User: The target is the bacterial type 4 fimbrial biogenesis protein PilX N-terminal domain-containing protein: MINTGQMLLVLGALTIFSLTLPSLNQSLLYNDRTLIATNAEMAAMSLAEKVLAEAGAMAFDEVCLTTKPQLTSQLTNINALGPESGESYPQFDDMDDFHGATIRDSITMPSVLFNINSSVSYIDPLNPTTEVGYKTFVKKLVVTVTGPYLINPASEQNVQIKMEQLYSFY

The starting design is a 78-residue minibinder: SDELEKILKKLKKKLKKLIKEGKDEKDPEYRKLMRKYLQYMAEYINEKGGGNKYYKMKFEIQGKKDDDRFDKLLEKNQ

Structure prediction before any mutation:
């Protein structure tokens, strides 16, 4: 025979158990989201570094493919920055081709499509935070990576991975 | 950091002095100081964004690679 005290103990245990199961499930879901966001962040950073390194392996300017420039006037005009007609990643041959480029990647983290945007600008060597409207022997490549799961898991806000690199002809 | 700012100020002052003396990218001292200045400046920009894990600033000397290419072209045409 079950008395009233035993019934209350069973109901108490079931109540406590019912409160704890949802909490455990929420903790596991949070950990999964954090792991996915961390993996996506690492993949996006790796991808940005790859693009910066690929640009660094190319010629500083299209003119550098044939001659060594002596004057900044020999460098690519600002309005001519960007891929030549018919050029697309990965067929770039100089750093200027990355200006205004859009690259899509689904290989670095399978099932995740990253979108990479890049831009090139001339930089004042003495004030390298300043993009200038004239040709110099220092360029900056800005790479921005976006994609699903690039989210701050605490705030649930979308984030962008941004890497910049200064390239010196000197 | 305060040390990095001091280094950058000193390097920039030396570079401005060389510019006043008429030196440019053809002068080896100018090129050496400019590379050092840009490298430290990239580190400084990174430091300023150090709380933002979604941002990074880097520096690379690319002109040396082009010089090697030009040397090979000249050698080949002999």
């Amino acid at each position: 025979m079950i008395n009233t005290g035993q019934m209350l103990l069973v109901l108490g245990a079931l109540t406590i158990f019912s409160l704890t199961l949802p909490s455990l499930n929420q903790s596991l879901l949070y950990n999964d989201r954090t792991l996915i966001a961390t993996n996506a962040e690492m993949a996006a950073m790796s991808l940005a570094e790859k693009v910066l390194a690929e640009a660094g392996a190319m010629a500083f300017d299209e003119v550098c493919l044939t001659t060594k420039p002596q004057l900044t006037s020999q460098l690519t005009n600002i309005n001519a920055l960007g891929p030549e007609s018919g050029e697309s990643y990965p067929q770039f041959d100089d750093m200027d081709d990355f200006h205004g480029a859009t690259i899509r990647d689904s290989i670095t983290m399978p099932s995740v499509l990253f979108n990479i945007n890049s831009s090139v600008s001339y930089i004042d060597p003495l004030n390298p935070t300043t993009e200038v409207g004239y040709k110099t022997f220092v360029k900056k490549l800005v790479v921005t990576v976006t994609g699903p799961y690039l989210i701050n898991p605490a705030s649930e806000q979308n984030v962008q991975i941004k890497m910049e690199q200064l390239y010196s002809f000197y | 950091s305060d040390e990095l700012e001091k280094i950058l100020k000193k390097l920039k002052k030396k570079l401005k002095k060389l510019i006043k003396e008429g030196k440019d990218e053809k002068d080896p001292e100018y090129r050496k100081l400019m590379r050092k200045y840009l490298q430290y400046m990239a580190e400084y920009i990174n430091e300023k964004g150090g709380g933002n894990k979604y941002y990074k600033m880097k520096f690379e000397i690319q002109g040396k690679k082009d010089d090697d290419r030009f040397d090979k072209l000249l050698e080949k045409n002999q």

How does it sit?

Model: The structures and binding effects here are all computed, and none was measured. The binder's strand pairs backbone to backbone with target K162 through S168. Its first two helices cover the target loop from P125 to T129, the second also meeting Y170, while its third helix lies against target G56, F60 and K68.

User: What do E25V, K58R and E60Q do?

Model: Binder E25 rests on target F137 and Y170, while strand residues K58 and E60 both touch target Q165. This variant outperforms the start in silico and becomes the baseline. V25 adds target F169, R58 hydrogen-bonds to Q165, and Q60 reaches target G56 and Y167. Valine plausibly suits the aromatic patch, but no mutation can be credited separately.

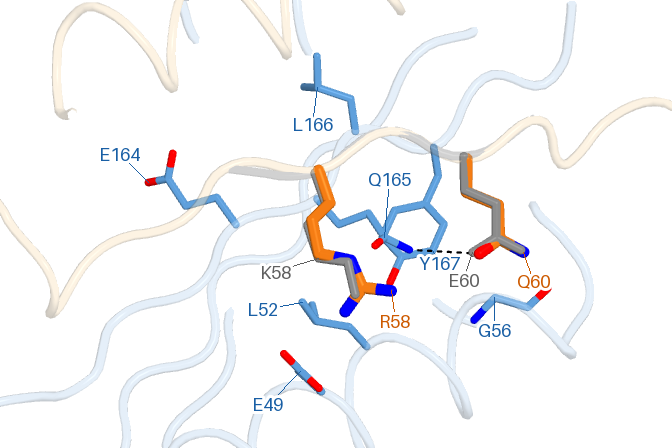
E60Q and K58R near target G56, Q165 and Y167, with old side chains gray, new ones orange and target residues blue. In every panel, a dashed line is a polar contact in that particular model; the description keeps to bonds found in a majority of the models.

User: What about Q60R?

Model: Binder Q60 hydrogen-bonds to target Q165 and the G56 backbone. Predicted binding is about the same, so Q60 stays. Arginine loses the Q165 bond but preserves the strand pairing, suggesting that bond is dispensable.

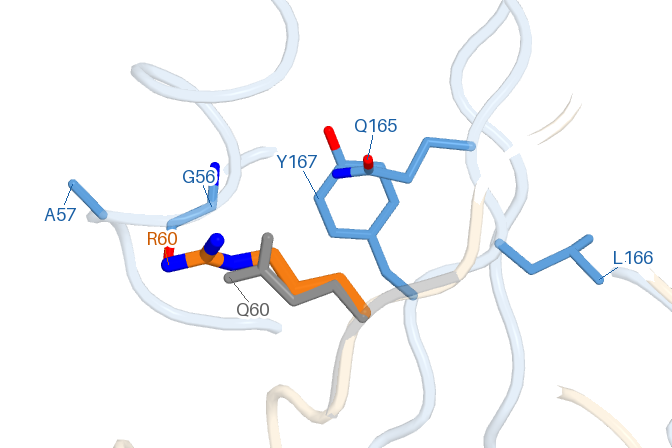
Q60R beside target G56, Q165 and Y167.

User: And K56R, D66E and R69E?

Model: Binder K56 forms a salt bridge with target E49, and third-helix D66 and R69 touch target A59. The variant matches the baseline in silico and is set aside. Those contacts disappear, but binder R58 takes over the bridge, perhaps compensating.

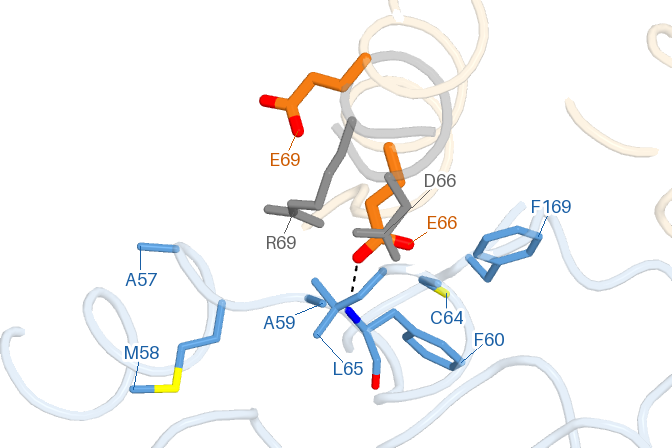
D66E and R69E near target A59, F60 and C64.

User: How does M34R fare?

Model: M34, in the binder's second helix, lies against target P125 and Y170. Predicted binding holds level, and methionine remains. Arginine exchanges the Y170 contact for a hydrogen bond to target S168, possibly an even trade.

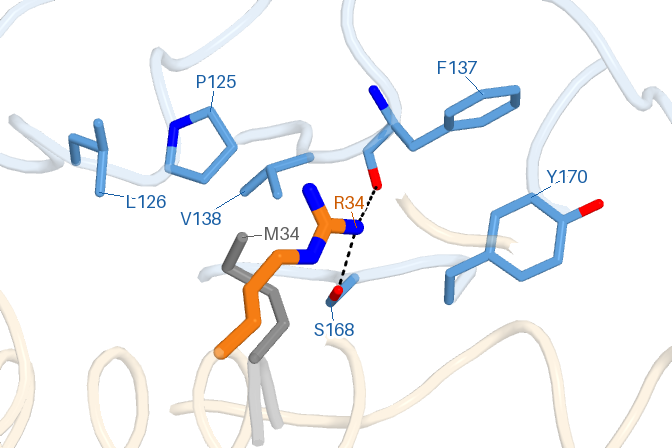
M34R among target P125, S168 and Y170.

User: What happens with K12H, L38M and D66M?

Model: Binder K12 hydrogen-bonds to target L126 and N127, L38 touches target P125 and P128, and D66 bonds to the target F60 backbone. The variant is predicted to bind worse and is dropped. Those hydrogen bonds vanish, and M38 contacts target V138 instead of the prolines. Either lost polar anchoring or altered packing could be responsible.

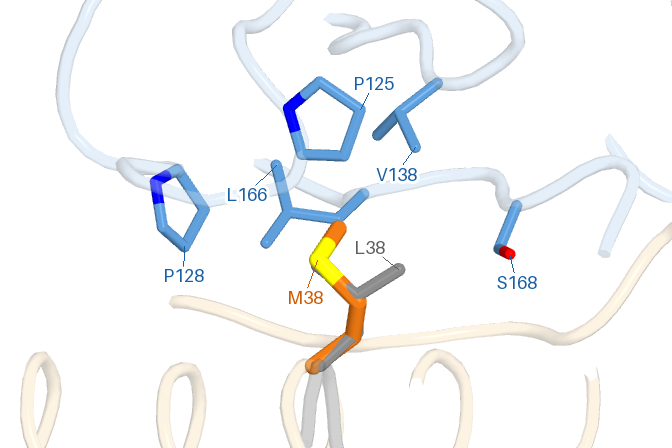
L38M near target P125, P128 and V138.

User: What about K26L, R35A and D67S?

Model: Binder K26 touches target Q70, R35 holds target Y170, and D67 pairs with target K68. There is no clear change in silico, so the baseline stands. L26 still meets Q70, A35 has no lasting contact, and S67 hydrogen-bonds to K68. Binder D71 supplies a replacement salt bridge, which may cushion the change.

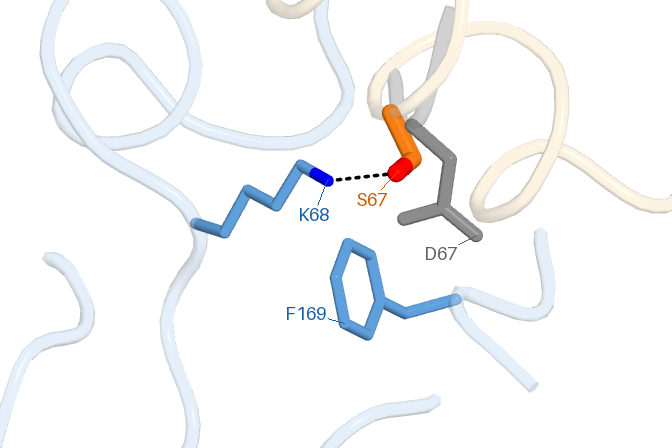
D67S beside target K68 and F169.

User: And K26G alone?

Model: K26 reaches target Q70 from a binder loop. Glycine is predicted to bind about as well and is not adopted. It makes no stable target contact, implying that the lysine contributes little.

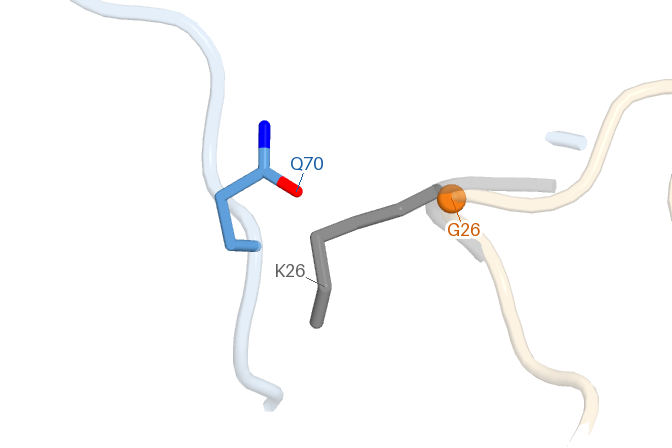
K26G near target Q70.

User: What does Q62K do?

Model: Q62 opens the binder's third helix, touching target F60 and bonding to the backbone of target G56 and M58. The computed result is a tie, leaving Q62 in place. Lysine keeps those bonds and adds target A55, A59, M95 and Y167. The extra contacts may be offset by the cost of burying a charge.

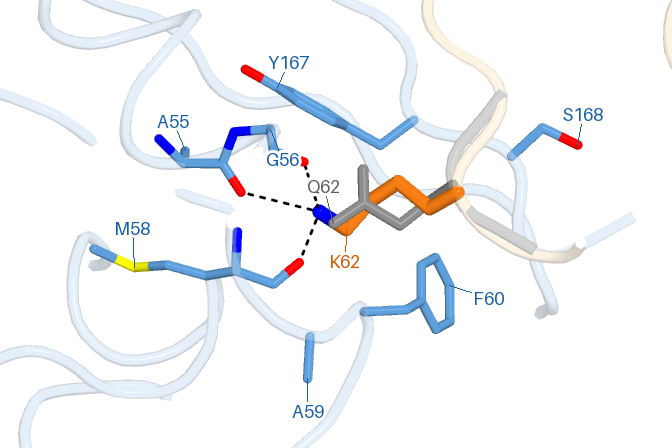
Q62K among target A55, G56, M58, F60 and Y167.

User: How about Q60A?

Model: Binder Q60 spans target G56, Q165 and Y167. Predicted binding is essentially unchanged, and the baseline stays. Alanine gives up the side-chain hydrogen bonds but still pairs with target L166 and S168, so the backbone probably matters most here.

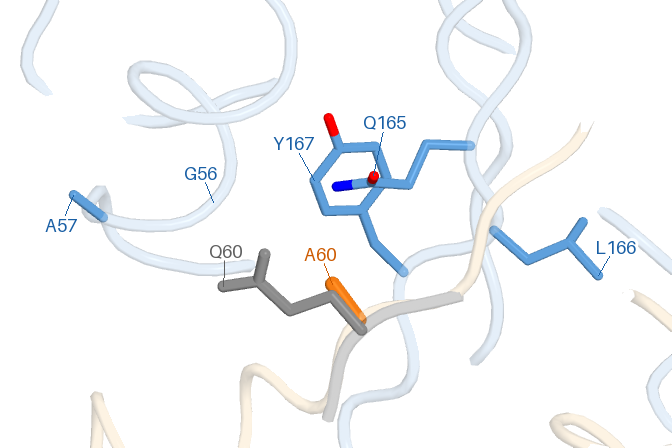
Q60A beside target Q165, L166 and Y167.

User: What about R31M, Q60N and Q62F?

Model: Binder R31 hydrogen-bonds to the backbone of target F169 and Y170, while Q60 and Q62 both bond to target G56 and S168. The combination underperforms in silico and is discarded. All those bonds go, although M31 and F62 still lie against aromatic residues. Fraying of the strand pairing at S168 is a plausible cause, but the mutations cannot be separated.

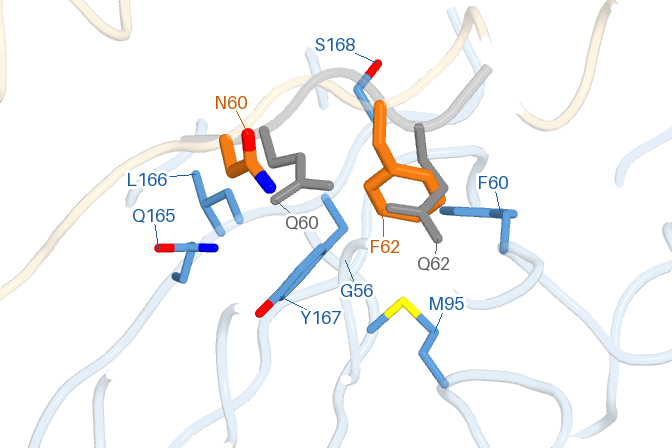
Q62F and Q60N near target F60, Q165, Y167 and S168.

User: And K26R?

Model: Binder K26 contacts only target Q70. Arginine performs comparably in silico and is not carried forward. It touches the same residue, so another long, positive side chain apparently offers nothing new.

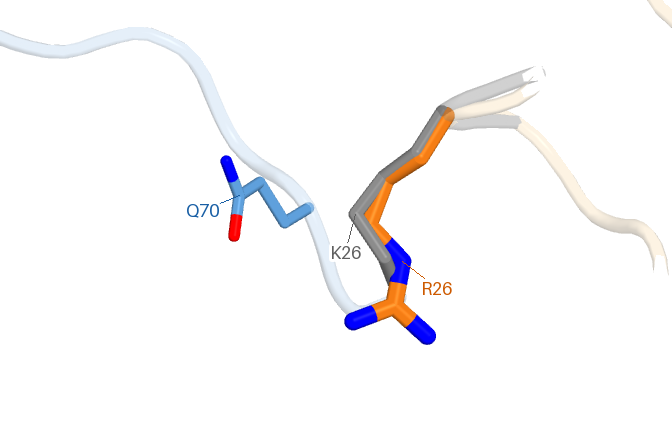
K26R near target Q70.

User: What happens with Y54K, K56P and F59L?

Model: Binder Y54 rests on target E41, V159 and I161, K56 pairs with target K162 and E164, and F59 covers target L166 and S168. Predicted binding stays about level, and the baseline is retained. K54 forms a salt bridge with E41, and L59 keeps only L166. Proline, lacking a backbone NH, loses the pairing. Binder Y55 finds target M45, I161 and M163, so this end of the strand may compensate by rearranging.

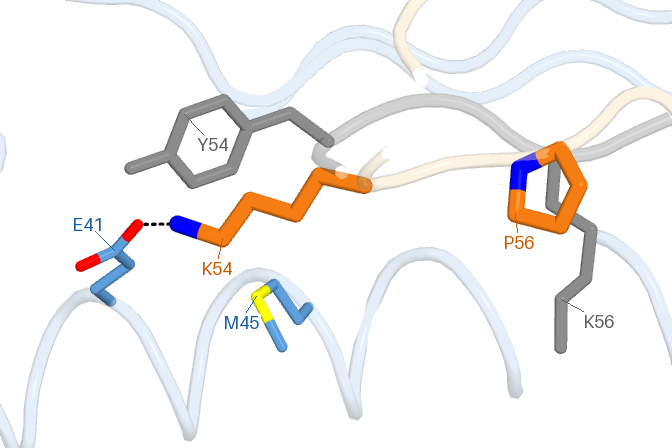
Y54K and K56P near target E41 and M45, with the old binder overlaid on the new pose.

User: How does K26Y fare?

Model: Binder K26 still has just its contact with target Q70. This variant is predicted to bind better and becomes the baseline. Tyrosine lies against target K68, P69, Q70 and F169 and hydrogen-bonds to the P69 backbone, although binder D67 loses its salt bridge. A broad ring with a polar tip likely fits this surface in a way that leucine, glycine and arginine do not.

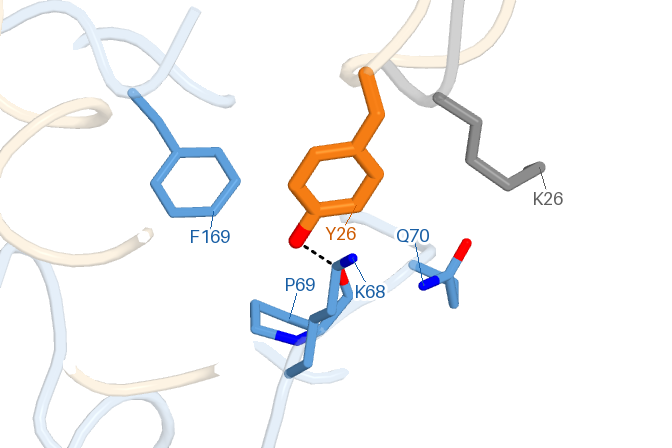
K26Y among target K68, P69, Q70 and F169.

User: What about M41F, M57L and I61L?

Model: Binder M41 touches target P128, M57 spans target E164 and L166, and I61 grazes target S168. In silico the variant underperforms, so it is dropped. F41 adds target T129 and L61 stays peripheral, but binder L57 and F59 both lose L166, and Q60 loses its side-chain hydrogen bonds. Looser packing along the strand may explain the result.

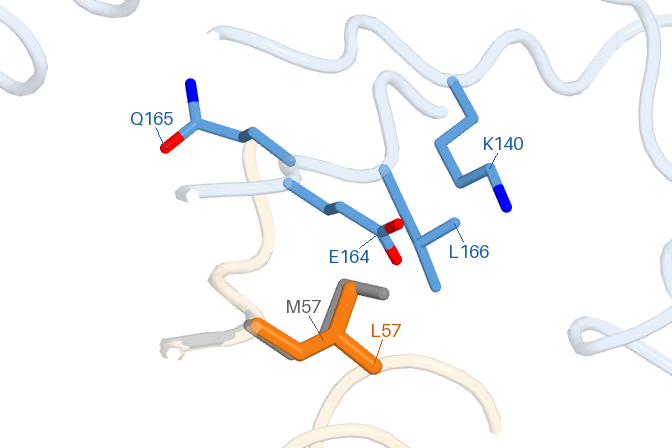
M57L near target E164 and L166.

User: And F59L by itself?

Model: Binder F59 sits over target L166 and S168. Leucine is predicted to bind worse, so phenylalanine stays. L59 loses S168, and the binder's helices lose contacts with target L126 and V138. The ring may brace the interface, though the same mutation is tolerated alongside Y54K and K56P on the earlier baseline, so context seems to matter.

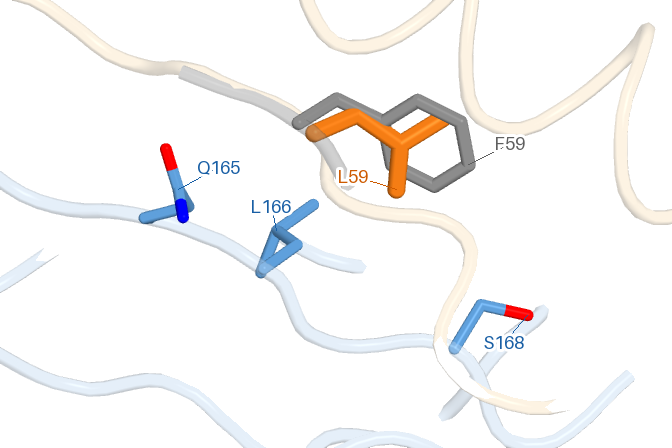
F59L beside target L166 and S168.

User: What do I61L, Q62L and D66E do?

Model: Binder I61 skims target S168, Q62 meets target G56, M58, F60 and Y167, and D66 bonds to the target F60 backbone. Together the mutations outperform the baseline in silico and are kept. L61 remains marginal. L62 sheds the side-chain hydrogen bonds but retains its packing and backbone pairing with S168, while E66 keeps its bond and adds packing against target F60. Leucine may suit this aromatic hollow, but no variant isolates it.

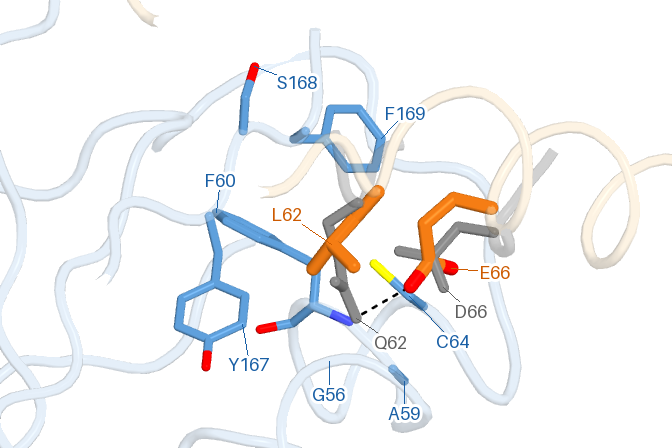
Q62L and D66E among target G56, F60, C64, Y167 and F169.

User: Which design is best overall, and what does this target want?

Model: The best carries E25V, K26Y, K58R, E60Q, I61L, Q62L and D66E. Its interface is confidently modelled, and it is predicted to bind far better than the start: SDELEKILKKLKKKLKKLIKEGKDVYDPEYRKLMRKYLQYMAEYINEKGGGNKYYKMRFQLLGKKEDDRFDKLLEKNQ

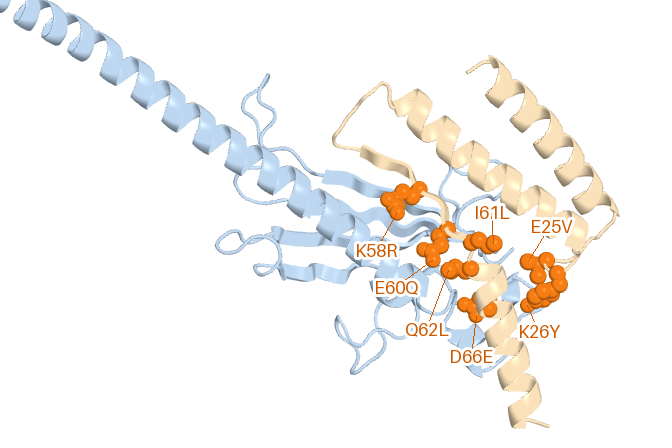
The final complex, with the target pale blue, the binder pale orange and side chains that differ from the start as orange spheres.

The predictions favor a binder strand that stays paired with the target through L166 and S168, with M57 and F59 covering target L166. Binder position 60 accepts glutamine, arginine or alanine, all of which preserve that pairing. The clearest single gain is tyrosine at binder position 26, between target P69 and F169. Nonpolar V25 and L62 against the target's aromatic patches are favored within groups of mutations, as are hydrogen-bonding R58 and E66.

The predictions argue against shrinking binder F59 on its own, and against combinations that loosen the strand near target S168 or remove the hydrogen bonds from binder positions 12, 31 and 66 to the target backbone. Simply placing arginine at binder position 26, 34 or 60, or lysine at 62, brings no predicted gain.